Scientist: The target is a DinB family protein from Fulvitalea axinellae: MPTHFYLHLMKKFLAFFFTLSFLSQANAQEGHSFADEFTPVWQRAKAYTLELAELMPEEKYGYKPTEDIMSFREHLQHLIKNFAALQTYVTGNKQCELSDKTANLDQLDKKQLIALTGQAFDFIDKLANNTSDAEAQAPLAKPFFAKGVDMNKRKIFYLLRDHTTHHRGQLVIYLRMNGIKPPRYRGW

The starting minibinder is: MVEMSKEEKEELKRLFKEALDSGDGSESKRLSSLGNRFLRYLASSSDDDDDEDDEVLDALVRYLLLF

Modelled complex:
Amino acid sequence: MPTHFYLHLMKKFLAFFFTLSFLSQANAQEGHSFADEFTPVWQRAKAYTLELAELMPEEKYGYKPTEDIMSFREHLQHLIKNFAALQTYVTGNKQCELSDKTANLDQLDKKQLIALTGQAFDFIDKLANNTSDAEAQAPLAKPFFAKGVDMNKRKIFYLLRDHTTHHRGQLVIYLRMNGIKPPRYRGW
Amino acid sequence: MVEMSKEEKEELKRLFKEALDSGDGSESKRLSSLGNRFLRYLASSSDDDDDEDDEVLDALVRYLLLF
Repeated sequence: MPTHFYLHLMKKFLAFFFTLSFLSQANAQEGHSFADEFTPVWQRAKAYTLELAELMPEEKYGYKPTEDIMSFREHLQHLIKNFAALQTYVTGNKQCELSDKTANLDQLDKKQLIALTGQAFDFIDKLANNTSDAEAQAPLAKPFFAKGVDMNKRKIFYLLRDHTTHHRGQLVIYLRMNGIKPPRYRGW
Repeated sequence: MVEMSKEEKEELKRLFKEALDSGDGSESKRLSSLGNRFLRYLASSSDDDDDEDDEVLDALVRYLLLF
């Protein structure tokens, strides 16, 4: 077997590895690893929150465990307002597709409130999907109110998720206090 | 088309501060009404950099994150 043949194969093999290494480097610089991690978890949080909202009968949407806490419906309204407010730190825009819809939250019935809650989750999902890894690490579009806090857009998405989990955990208790079995955990 | 007076914006900031200081998670009718109106006001306002509106928005975000 001539050594020329093995040298030819080696050159092709090295070129293939060199190409793979270059593509890996370029992909890391333009990567979407943040969005790829965040959005499936966010979609499960959406599904889980909407399942809880469907299980609560409409006549119990005003239920409060005590007078100094939010009602079931007020928790959903609070999430929608939170998404509309926090998105400003990501986009720099005070106006978004949710903002006009927050004026009439108290007038919505169960079906309308569930639909709007789903739309609010989809809005944040869209923002995350349009955020590259470089953008996720970038400074906020608007200064965050807490002075001396090291904030970036990625951390705003963490706040959105953490706050959603906080309210969702409370809604599980609201269902149980009304004799309703909550769905299985779907956080991951 | 949605307007908020300076007095209404100052009242809203005060209501947020009172809720934060007390730890009371229930939302009064007045706080809810003004808060919802502020979000709608922001949606209809120009892109002007209004420091007063930024202060109200920051207070709103603090309130929403606490409860």

Colleague: Every structure and outcome here is computed, not measured in an assay.

Scientist: In the binder's R40K/L57A, R40 starts against target A103, and L57 against target A85 and T88. Is the predicted effect on binding a gain, a loss or neutral?

Colleague: A loss. The mutant cannot be placed reliably, so there are no contacts to interpret. Alanine may leave too little side chain for packing.

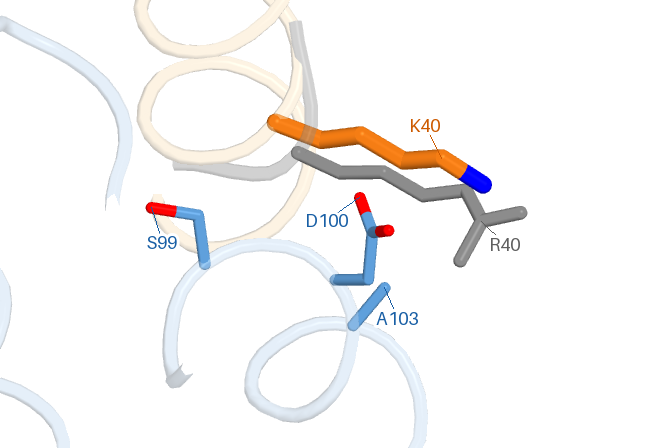
R40K near target S99, D100 and A103, with the old side chain gray, the new orange and target residues blue. Each close-up shows one of several predicted models, with close polar atoms joined by dashes; the discussion ignores those that don't recur across predictions.

Scientist: For D48L/R62E, loop residue D48 grazes target K94, and R62 rests on target F145. Tighter, looser or the same predicted binding?

Colleague: Tighter, making this the working design. L48 packs against K94 and adds a backbone hydrogen bond, while E62 stays on F145. Leucine may suit lysine's hydrocarbon stem.

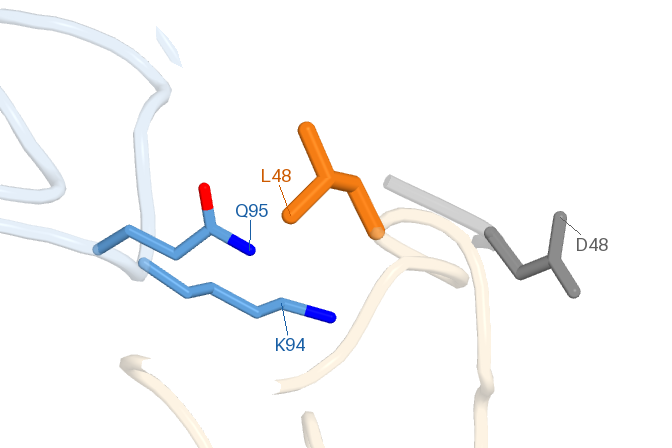
D48L beside target K94 and Q95.

Scientist: In G25A/R40K/D49E/L57F, G25 pairs backbones with target D68, R40 meets target A103, D49 brushes target K94, and L57 contacts target A85, T88 and K142. True or false: predicted binding changes little.

Colleague: False; it improves, and all four carry forward. A25 keeps its bond, E49 has no steady partner, and K40 hydrogen-bonds to target D100's backbone. F57 spans target A85, T88, Y89 and K94, plausibly covering that patch better, though no mutation is isolated.

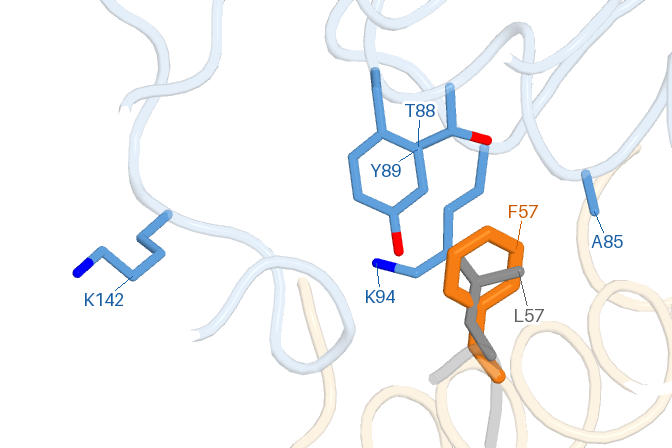
L57F among target A85, T88, Y89, K94 and K142.

Scientist: With E18K/E49D/D54K/D58N, E18 and E49 lack steady contacts, D54 forms a salt bridge with target K94, and D58 touches target F144. How does the prediction label it?

Colleague: A large loss. N58 shifts to target F145 and the salt bridge disappears. Putting a positive charge near K94 may be the cost.

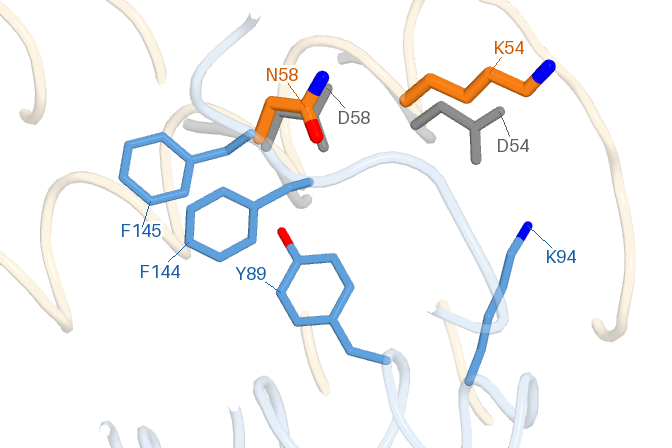
D58N and D54K near target Y89, K94, F144 and F145.

Scientist: In N36Y/L64F, N36 hydrogen-bonds to target K81 and T102, and L64 lies against target H78 and K81. What is the predicted verdict?

Colleague: Much looser. Y36 loses both bonds, and binder L39 loses its packing there. F64 keeps leucine's contacts, but either ring might crowd the area around K81.

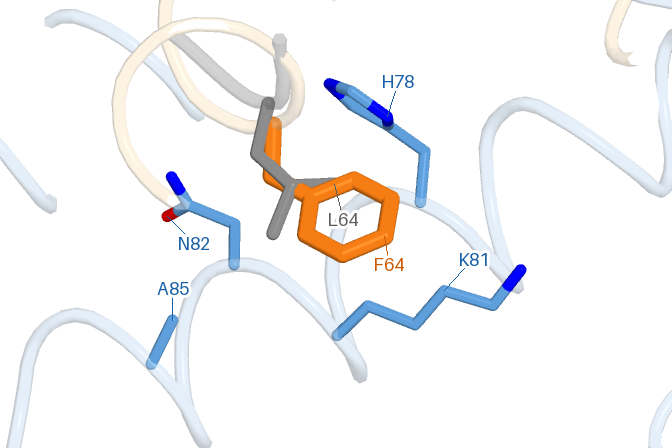
L64F beside target H78, K81, N82 and A85.

Scientist: Take L42V/F57I/L64A/L65F. On the target, L42 touches K94, F57 the A85 patch, L64 H78 and K81, and L65 L86, F145 and L159. Does predicted binding stay about level?

Colleague: No, it deteriorates sharply. V42 still meets K94, but I57 loses target Y89, A64 stops packing on H78 and K81, and F65 loses L86. The hydrophobic fit probably suffers in several places.

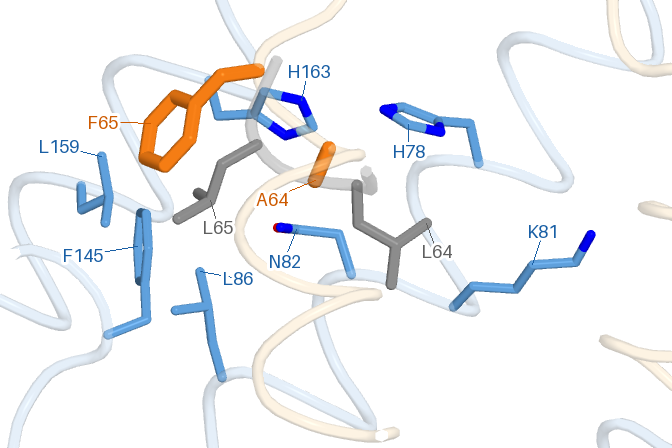
L64A and L65F among target H78, K81, N82, L86, F145, L159 and H163.

Scientist: For F57L/F67Y, F57 covers target A85, T88, Y89 and K94, while F67's backbone bonds to target H166 and H167. Predicted gain, loss or neutral?

Colleague: A large loss. L57 only skims the surface, and Y67 keeps just the H167 bond. Every mutant with a smaller residue at 57 has fared worse, suggesting the ring matters.

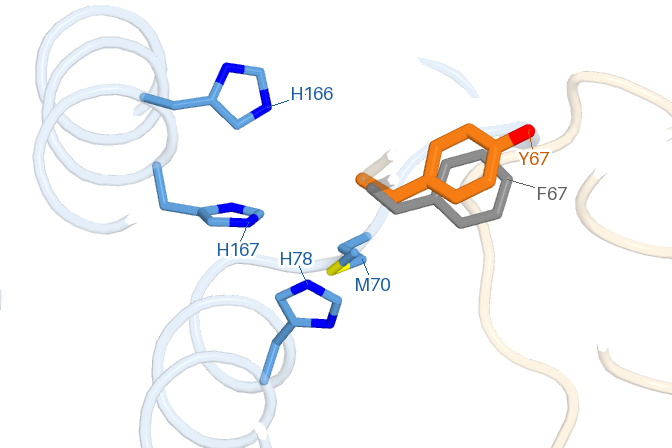
F67Y near target M70, H78, H166 and H167.

Scientist: In K40Q/V61I, K40 bonds to target D100's backbone, and V61 sits against target Y89, F144 and F145. Tighter, looser or the same in the model?

Colleague: Looser. Q40 drops that bond, while I61 also reaches target A85 and L86. The lost bond, or crowding by isoleucine, could outweigh the extra packing.

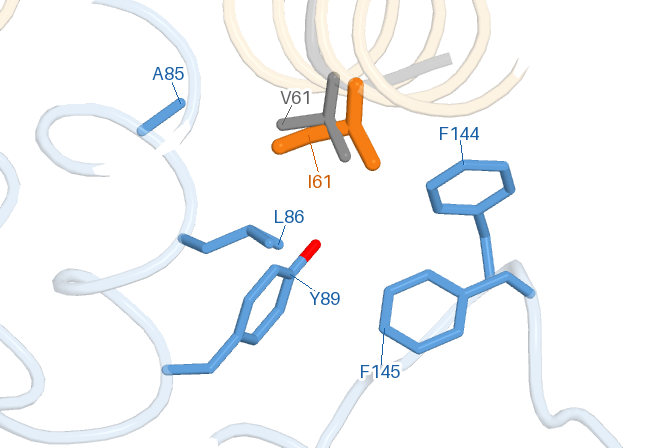
V61I among target A85, L86, Y89, F144 and F145.

Scientist: With E27D/S32W, E27 has a salt bridge to target K81, and S32 a hydrogen bond to target D106. True or false: the prediction hardly moves.

Colleague: False; it worsens greatly. The shorter D27 loses its partner. W32 lies on target E74, Q77 and K81, while binder N36 loses contacts, so the bulky ring may displace helix 2.

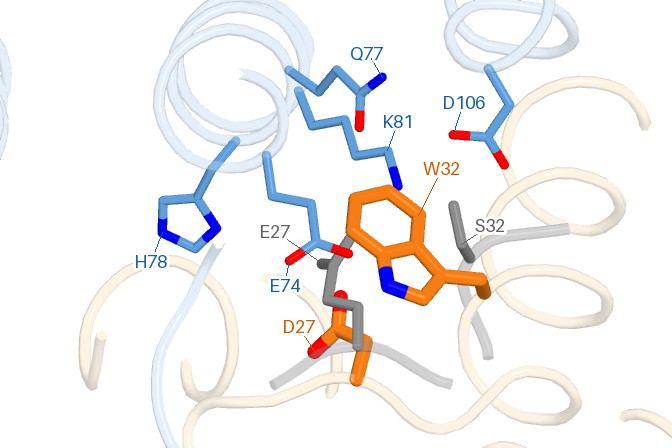
S32W and E27D near target E74, Q77, H78, K81 and D106.

Scientist: In S32R/L65I, S32 again starts bonded to target D106, and L65 against target L86, F145 and L159. Which label is predicted?

Colleague: A gain, and the new working design. R32 forms salt bridges with target E74 and D106, and I65 adds target F144. Charge matching and snugger packing may both contribute.

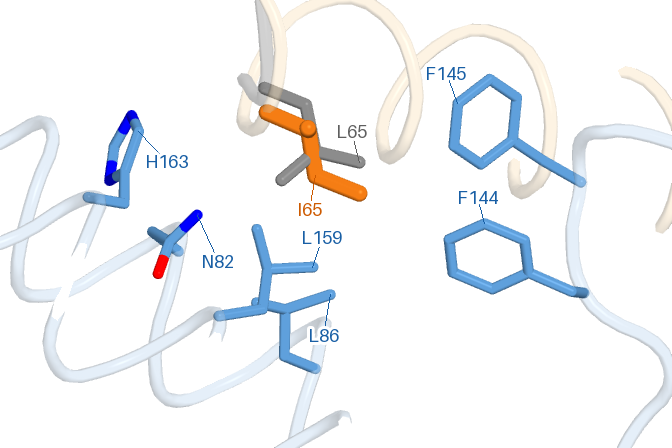
L65I among target N82, L86, F144, F145, L159 and H163.

Scientist: For L31Q/L66R, neither leucine steadily touches the target. What verdict does the model give?

Colleague: Tighter, so both stay. Q31 has no steady contact, R66 grazes target F145, and binder Y63 now packs against target H78. These small changes don't clearly explain the result.

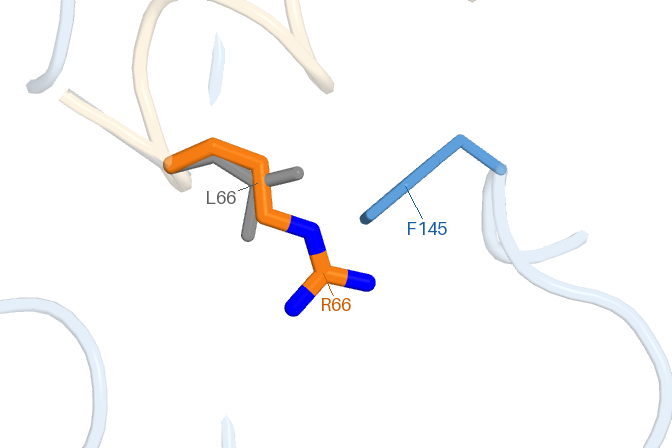
L66R beside target F145.

Scientist: Consider A43R/E62Y/Y63K/L64F. On the target, A43 meets Q95, E62 F145, Y63 H78, and L64 H78, K81 and N82. Is predicted binding nearly unchanged?

Colleague: No, it falls steeply, and no dependable bound structure emerges. Blame can't be assigned, but all three mutants replacing L64 have done much worse.

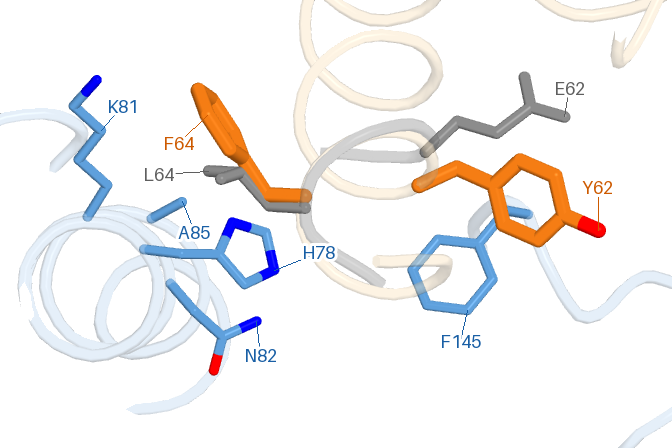
L64F and E62Y near target H78, K81, N82, A85 and F145.

Scientist: In K40M/I65L, K40 contacts target D100, T102 and A103, and I65 target L86, F144, F145 and L159. Gain, loss or neutral, as computed?

Colleague: A loss. M40 keeps its packing but loses a backbone bond to T102, and L65 no longer reaches F144. Lysine's charge near D100 and isoleucine's branching may each help.

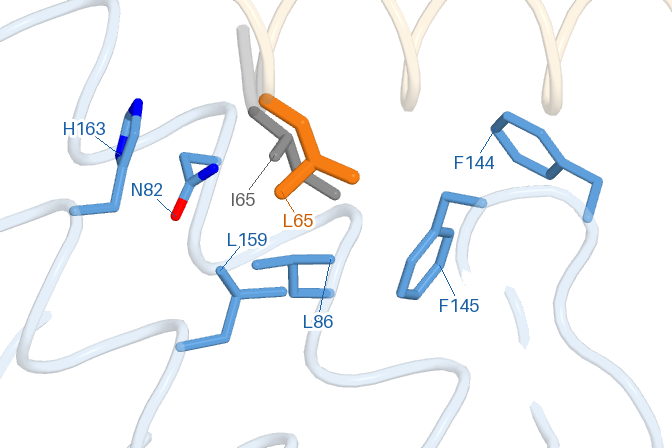
I65L among target N82, L86, F144, F145, L159 and H163.

Scientist: With D24I/V56L, D24 rests on target D68, and V56 has no steady partner. Tighter, looser or the same predicted binding?

Colleague: About the same, so the working design stands. I24 still touches D68 and L56 stays unengaged, suggesting tolerant positions.

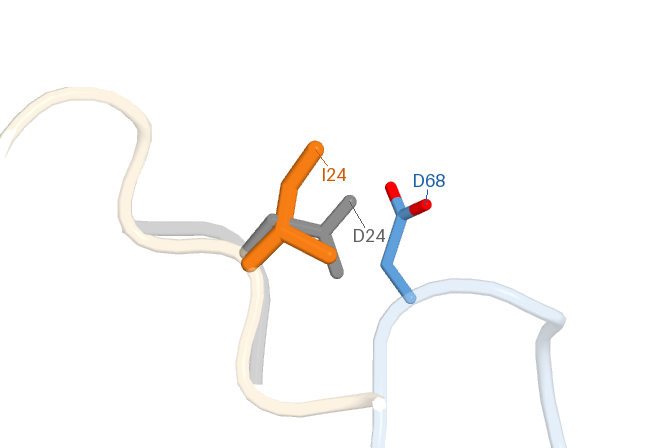
D24I beside target D68.

Scientist: In E27P/L60Y, E27 pairs with target K81 but lies near the like-charged target E74, while L60 lacks steady contacts. True or false: predicted binding changes little.

Colleague: True, and neither is kept. P27 only brushes E74, and Y60 target K81 and A85. Relieving repulsion may offset losing the salt bridge, which seems dispensable.

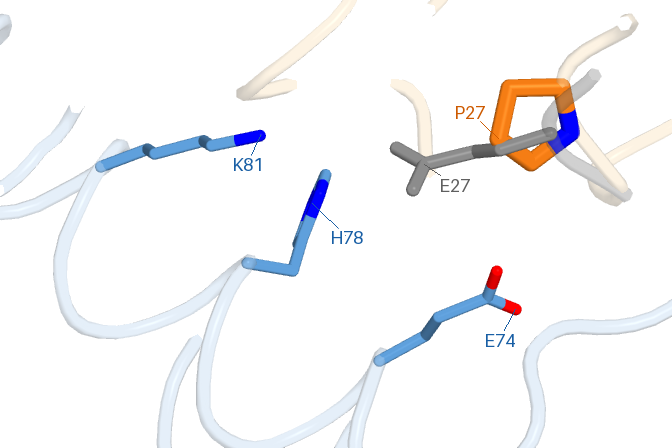
E27P near target E74, H78 and K81.

Scientist: Which design is best overall?

Colleague: The one combining G25A/L31Q/S32R/R40K/D48L/D49E/L57F/R62E/L65I/L66R, predicted to bind far better than the start, with a confidently modelled interface: MVEMSKEEKEELKRLFKEALDSGDASESKRQRSLGNRFLKYLASSSDLEDDEDDEVFDALVEYLIRF

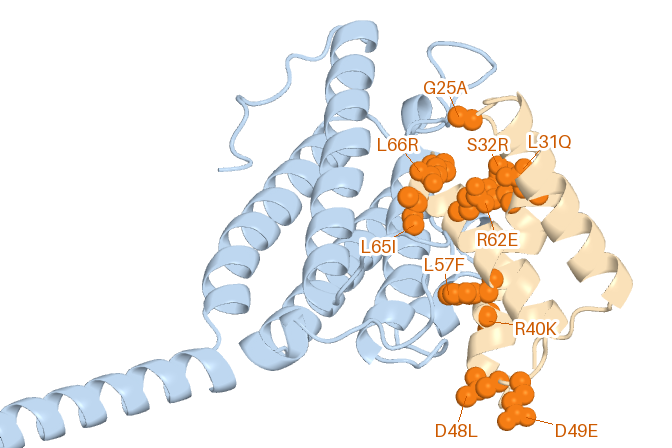
The final complex, with target pale blue, binder pale orange and mutated side chains as orange spheres.

Scientist: What does this target want from a binder?

Colleague: Since mutations came in groups, individual preferences are inferred. The predictions favor well-fitted hydrophobic residues on binder helix 3: F57 over target A85 and T88, V61 against target Y89 and F145, L64 on target H78 and K81, and I65 beside target L86, F144 and L159.

On binder helix 2, they favor polar side chains: R32 between target E74 and D106, N36 bonding to target K81, and K40 near target D100. Backbone hydrogen bonds to target D68, H166 and H167 hold the flanks.

They disfavor aromatic rings at binder positions 32, 36, 64 and 65, smaller residues at 57 and 64, and a positive charge at 54, near target K94.